The target was an ATPase from Sinorhizobium.

Target sequence: MKERFTYSTYIRCSPDLLWQALTAREVTRQYWAGTWQECDWSRGSPWRLVAPDGRTADSGEVLEADRPNKLVISWRDELHEELRQEGHSKVSYVLEEIGTSVKLTVIQESEVENSVAIAAMSKGWPHLFASVKSLLETGYPLEETRAWPVDL

Starting nanobody, numbered sequentially along the chain: EVQLVESGGGVVQPGRSLRLSCAASGFDFSLMSMHWVRQAPGKGLEWIGYIRIRGPTNYNPSLKSLVTISRDDSTNTLYLQMNSLRAEDTAIYYCAKSSTPPDDKNPIGSIDYWGKGTLVTVSS

Predicted structure:
């Protein structure tokens, strides 16, 4: 049985600006706990989310990159052993232009029943997307998503 | 490779206005906060202000009435407009970027890349 989480929000921006905010190397520093991304964003390329201290926080591979409409990556937590043991899940970002806004949908799917990783991100995705929305609409991300946890 | 190239400096008479430019490349300019900072001869760094994505600005209170920061994301260019220049405004003016949101209590601390600067001399 597969596990699946879906969340959607609306952001007042262009699809291309949102794509840049999701994929650019350093933009995640502003809204994603100080991290940056290492990825060429070509199908088959490795993807890493890098912690401020240089450790790999999450890793995967680009499965699909249809800029600015759809991005699909495999995703594994590298810092929490029990989550790493679940293996890679599939994360899809779907961007749909609606008037002057973009509907951003994240879909995370796993072959692991009762996935702890998906349960954790069901809380994380809404908070992260709210911060991206705030950043792109106002220039200010949410304070709660800026900094790496002190003891992690 | 990140590059920030300031231009528009030079000698200008007191009371005049001057606009400095900073050409940016090698990073996602439209999604970064940008700063102007100056250093007068023999003095420390003085933060002038920043501009966030989407255009919100914040200024050093002592300079707020004299300066305006703007950005043109279509040309990756940052601007500093300075008015009613005085001899005390003589300084090297630096363009700078931050990859993290600026801290209003210590804006310079968020800067991770500096341009080479352009000299402005306010002199009769």
């Amino acid at each position: 049985m597969k596990e699946r989480f879906t969340y959607s929000t609306y952001i007042r921006c262009s699809p291309d600006l949102l794509w840049q905010a999701l994929t650019a190397r350093e933009v995640t520093r502003q809204y994603w706990a100080g991290t940056w991304q290492e990825c060429d964003w070509s199908r088959g390329s490795p993807w890493r989310l890098v912690a401020p201290d240089g450790r790999t926080a999450d890793s995967g591979e680009v499965l699909e990159a249809d800029r600015p409409n759809k991005l699909v990556i495999s995703w594994r937590d590298e810092l929490h052993e029990e989550l790493r043991q679940e293996g890679h899940s599939k994360v899809s970002y779907v961007l749909e232009e609606i008037g002057t806004s973009v509907k951003l949908t994240v879909i995370q799917e796993s072959e692991v029943e009762n996935s702890v990783a998906i349960a954790a991100m069901s809380k994380g995705w809404p908070h992260l997307f709210a911060s991206v929305k705030s950043l792109l609409e106002t220039g200010y991300p949410l304070e709660e998503t800026r900094a790496w946890p002190v003891d992690l | 490779e990140v590059q920030l190239v300031e231009s528009g400096g030079g000698v200008v008479q007191p009371g005049r206005s001057l606009r400095l430019s900073c050409a940016a490349s090698g990073f996602d300019f439209s999604l970064m906060s940008m700063h102007w900072v100056r250093q007068a001869p023999g003095k420390g760094l003085e933060w002038i202000g920043y501009i966030r994505i989407r255009g919100p600005t914040n200024y050093n209170p002592s300079l707020k009435s004299l300066v305006t920061i703007s950005r043109d994301d279509s040309t990756n260019t940052l601007y500093l407009q300075m008015n009613s220049l005085r001899a005390e405004d003589t300084a090297i003016y630096y363009c700078a970027k931050s990859s993290t949101p600026p801290d209003d209590k210590n804006p310079i601390g968020s800067i991770d890349y500096w341009g080479k600067g352009t000299l402005v001399t306010v002199s009769s």

All structures and binding effects described here were computed, and none was measured.

## Mutant 1: P101L

The CDR3 swap P101L left predicted affinity essentially unchanged, so the starting design remained the reference, the best design so far. Leucine lay against target Q30, P141 and R146, as proline had, but the backbone hydrogen bond to R146 was lost. New contacts from binder R54 to target T138 and G139 may have offset that loss.

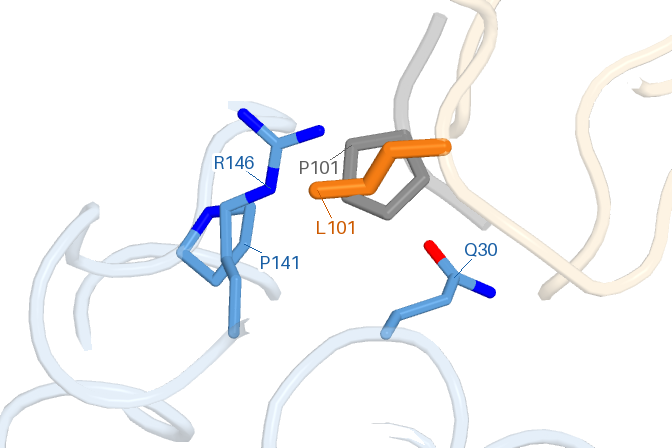
P101L, with the old side chain in gray, the new one in orange and target Q30, P141 and R146 in blue. Throughout, dashed lines are the polar contacts of just the one model drawn; the text counts only contacts that most of the models share.

## Mutant 2: D28S

With D28S in CDR1, predicted affinity increased, and this mutant became the reference. Aspartate had rested on target A24, whereas serine hydrogen-bonded to Q20 on a target helix. Binder R54 also reached target T138. A small, neutral hydroxyl group may have suited the site better than a carboxylate with no charged partner.

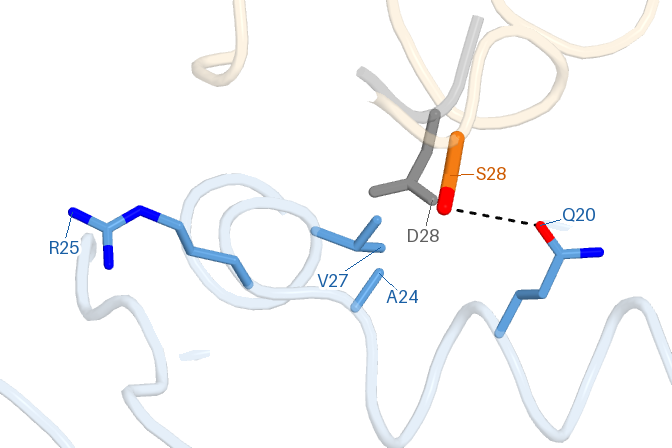
D28S beside target Q20, A24, R25 and V27.

## Mutant 3: S28D, R54G and S110A

Combining S28D, R54G and S110A decreased predicted affinity sharply, and the complex could not be modelled reliably. In the reference, binder S28 had bonded to target Q20, while R54 in CDR2 had touched target L136 and T138 and hydrogen-bonded to the L136 backbone. S110 in CDR3 had no lasting partner. The first two swaps were thus likelier culprits, though this mutant could not separate them.

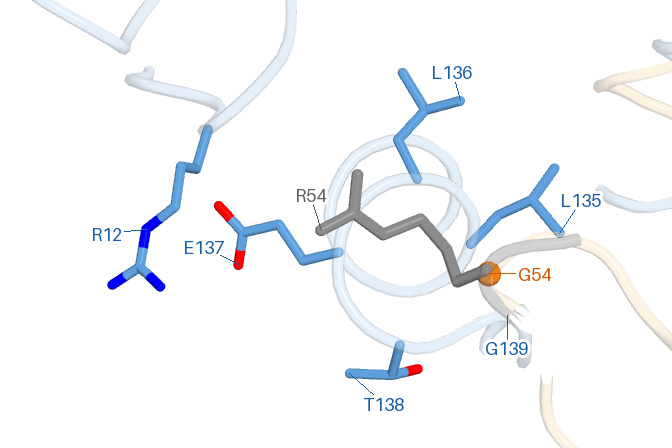
R54G laid onto the reference pose, near target L135 through G139.

## Mutant 4: K97N

Predicted affinity decreased with K97N in CDR3. Lysine had formed a salt bridge with target E26, and the shorter, neutral asparagine found no stable contact. E26 gained a hydrogen bond from the backbone of binder S28 and no longer lay near the like charge of binder D112, but these changes apparently did not repay the lost ion pair.

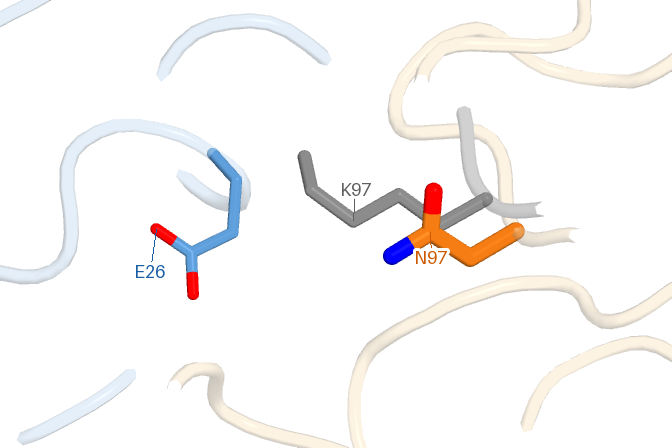
K97N beside target E26.

## Mutant 5: P101V

P101V increased predicted affinity and was carried forward. Valine kept proline's contacts with target Q30 and R146, gave up the backbone hydrogen bond to R146, and added P141, which proline had not reached in this reference. Its compact, branched side chain may have fitted well there. Leucine had touched the same residues without benefit, however, so contacts alone did not explain the gain.

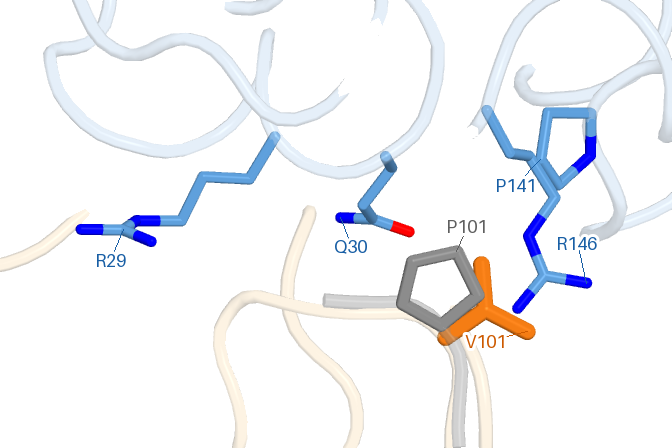
P101V among target R29, Q30, P141 and R146.

## Mutant 6: R54M

R54M brought a decrease in predicted affinity. Methionine still covered target L136, T138 and G139, but lacked arginine's hydrogen bond to the L136 backbone, and binder I53 lost touch with L136. Carbonyls at the end of a helix often welcome a positively charged donor, which may explain the preference for arginine.

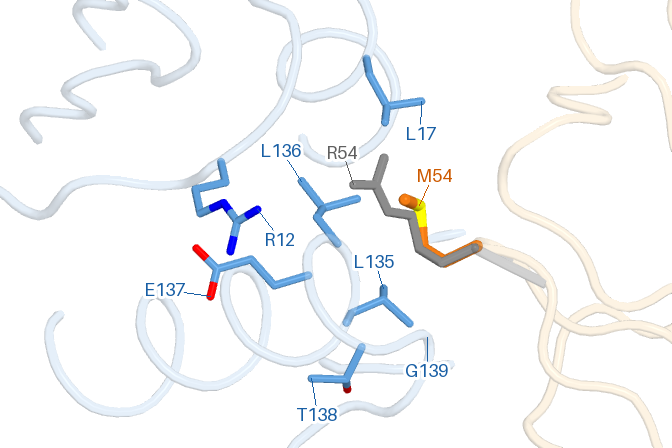
R54M alongside target L135 through G139.

## Mutant 7: S28T, R52K and S99D

A large decrease in predicted affinity followed S28T, R52K and S99D. Binder T28 settled against target Q20. In CDR2, K52 touched target G139 and Y140 but lacked arginine's hydrogen bonds to Q30 and the G139 backbone, and binder R54 and P56 lost contacts along target T138 to Y140. In CDR3, D99 traded serine's contact with target E26 for a salt bridge to R29. The loosened CDR2 was a plausible cause, as was an added negative charge near E26.

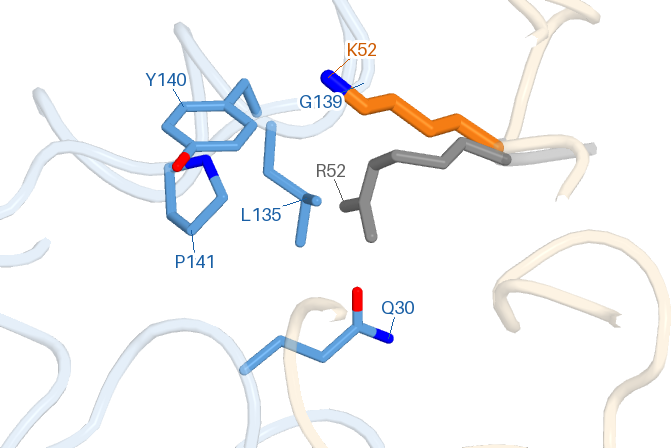
R52K with target Q30, G139 and Y140.

## Mutant 8: L31Q

The single CDR1 swap L31Q greatly decreased predicted affinity and left the binder's placement uncertain. Leucine had nestled among target L17, Q20, A21 and V27, with its backbone hydrogen-bonded to Q30. This largely nonpolar helical patch probably offered little compensation for stripping water from glutamine's amide.

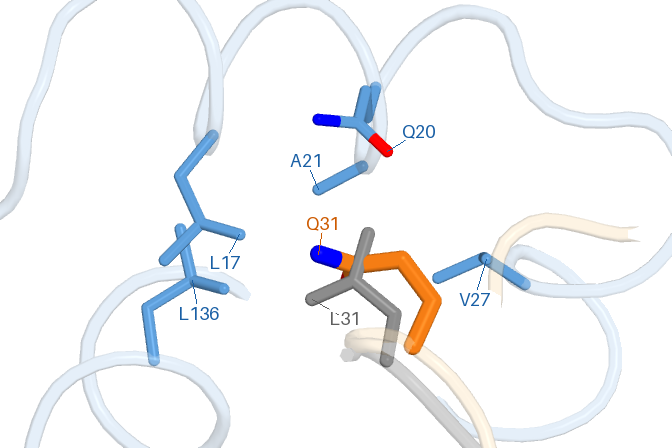
L31Q superimposed on the reference pose, among target L17, Q20, A21 and V27.

## Mutant 9: L31F

Predicted affinity held about level with L31F, and the reference kept leucine. Phenylalanine preserved leucine's contacts and extended to target L136. Meanwhile binder I53 lost L136, and binder V101 exchanged target Q30 for Y140. The patch seemed to accept a larger hydrophobic group, with contacts redistributed to no net advantage.

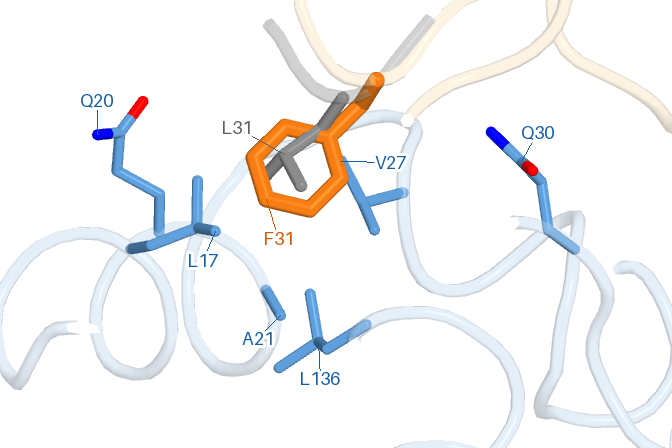
L31F among target L17, Q20, A21, V27, Q30 and L136.

## Mutant 10: S28T

S28T made no appreciable difference to predicted affinity and was not kept. In the current reference, serine only grazed target Q20, A24 and V27, while threonine sat more firmly against Q20. Either small hydroxyl residue appeared acceptable, which pointed to R52K, S99D or both as the source of the decrease in mutant 7.

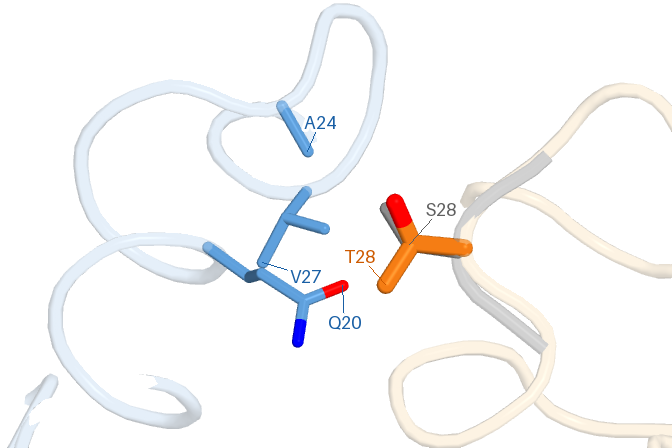
S28T next to target Q20, A24 and V27.

## Mutant 11: M32L, I53P and S99H

Together, M32L, I53P and S99H increased predicted affinity, and all three entered the reference. In CDR1, L32 retained methionine's contact with target E26 but not V27. In CDR2, isoleucine had leaned on target L135 and L136, whereas P53 merely brushed the surface, and binder R52 lost its hydrogen bond to the target G139 backbone.

Binder H99 gave up serine's contact with target E26 to lie against R29 and hydrogen-bond to it. That pairing may have outweighed the losses, or proline may have stiffened CDR2, but no swap was tested alone.

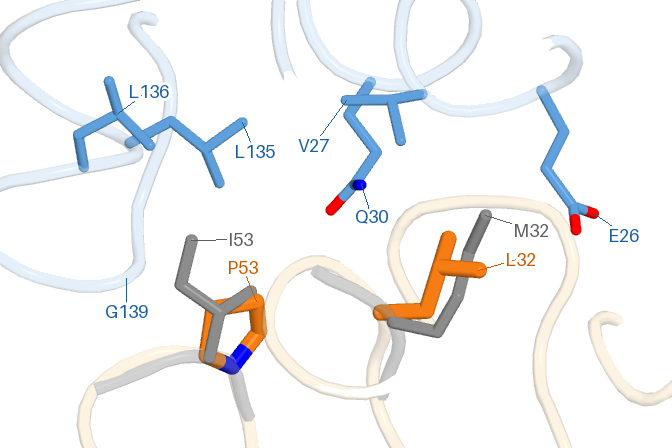
I53P and M32L with target E26, V27, Q30, L135, L136 and G139.

## Mutant 12: L31V

Predicted affinity decreased steeply with L31V, and no dependable bound arrangement emerged. Valine is nonpolar, but it is shorter than leucine and branches closer to the backbone, so it probably could not fill the space among target L17, Q20, A21 and V27. Taken with glutamine and phenylalanine, it suggested that the site needed both reach and hydrophobicity.

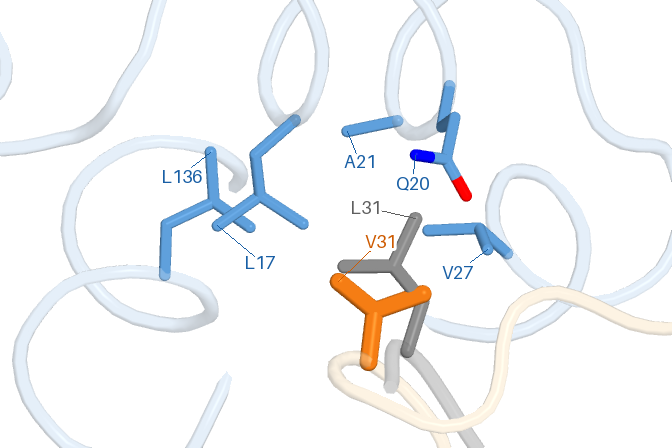
L31V with target L17, Q20, A21 and V27.

## Mutant 13: P53H

The swap P53H decreased predicted affinity. Where proline had made only glancing contact, histidine met target L136 and G139 and hydrogen-bonded to the L136 backbone. Binder R54 and T100 also gained hydrogen bonds to the backbones of target E137 and R29, respectively. These added contacts did not account for the decrease.

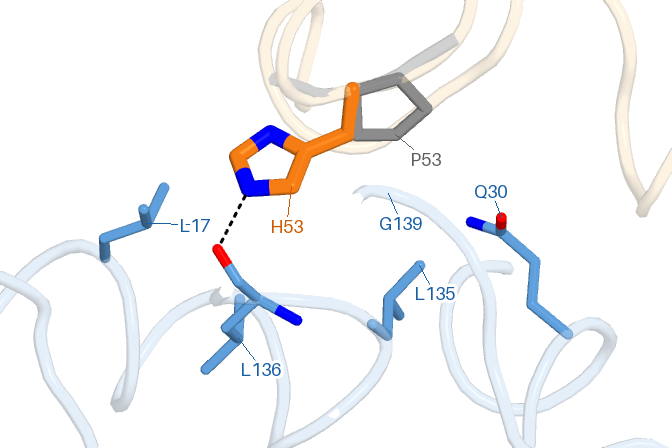
P53H near target L135, L136 and G139.

## Mutant 14: R54G

On its own, R54G caused a large decrease in predicted affinity. Arginine had stretched along target L136, E137, T138 and G139, while glycine held none of them, and binder H99 lost its hydrogen bond to target R29. Arginine had no hydrogen bond to L136 in this reference, so its surface coverage probably mattered in itself, though glycine's flexibility may also have contributed.

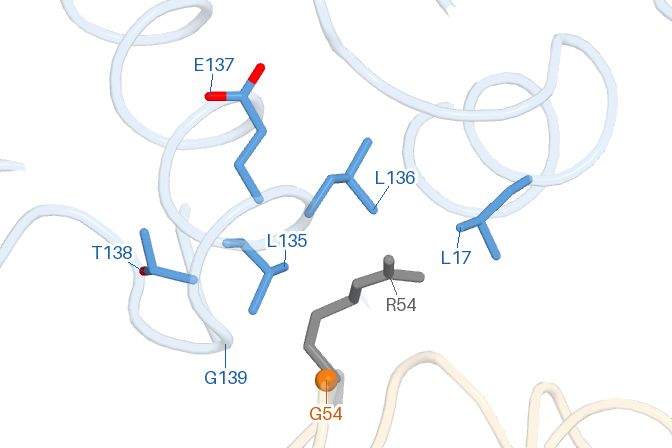
R54G beside target L135 through G139.

## Mutant 15: L31Q, P56R and K97R

With L31Q, P56R and K97R, predicted affinity decreased greatly, and the binder could not be placed with confidence. The swaps altered the leucine in the target's nonpolar patch, the CDR2 proline against target Y140 and the lysine paired with target E26. L31Q alone had been very damaging in an earlier reference and may have sufficed here, leaving the effects of the two arginines unknown.

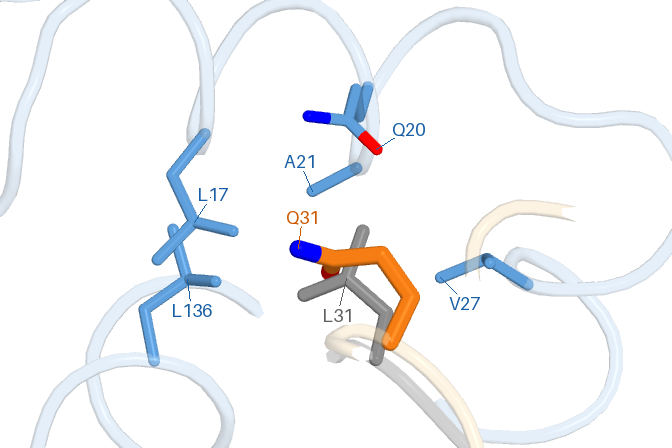
L31Q overlaid on the reference pose, near target L17, Q20, A21 and V27.

## What the predictions favored

The best design was mutant 11, which carried D28S, M32L, I53P, S99H and P101V. Its predicted affinity was greatly increased over the start, and its interface was modelled with confidence.

Final sequence: EVQLVESGGGVVQPGRSLRLSCAASGFSFSLLSMHWVRQAPGKGLEWIGYIRPRGPTNYNPSLKSLVTISRDDSTNTLYLQMNSLRAEDTAIYYCAKSHTVPDDKNPIGSIDYWGKGTLVTVSS

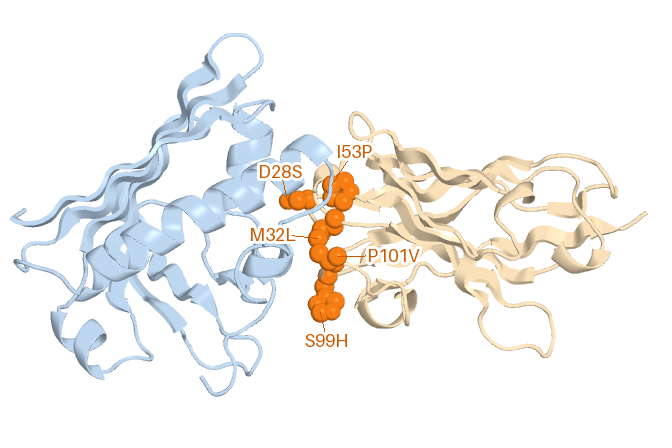
The final complex, with the target in pale blue, the binder in pale orange and side chains that differ from the start as orange spheres.

The clearest preferences were at binder positions 31 and 54. The predictions favored a sizeable hydrophobic residue at 31, leucine or phenylalanine, against target L17, Q20, A21 and V27, and arginine at 54, along target L136 to G139. They also favored lysine at 97 opposite target E26, valine at 101 against target Q30, P141 and R146, and serine or threonine at 28. Binder L32, P53 and H99 were supported only as a set, with H99 engaging target R29. Binder R52 and P56 rested on target Y140, but neither was varied alone.

The changes to avoid were a polar or shorter side chain at 31, glycine or methionine at 54, loss of the positive charge at 97, aspartate at 28, histidine at 53, and R52K combined with S99D. Extra contacts did not reliably increase predicted affinity, and matching each side chain's size and chemistry to its site appeared to matter more.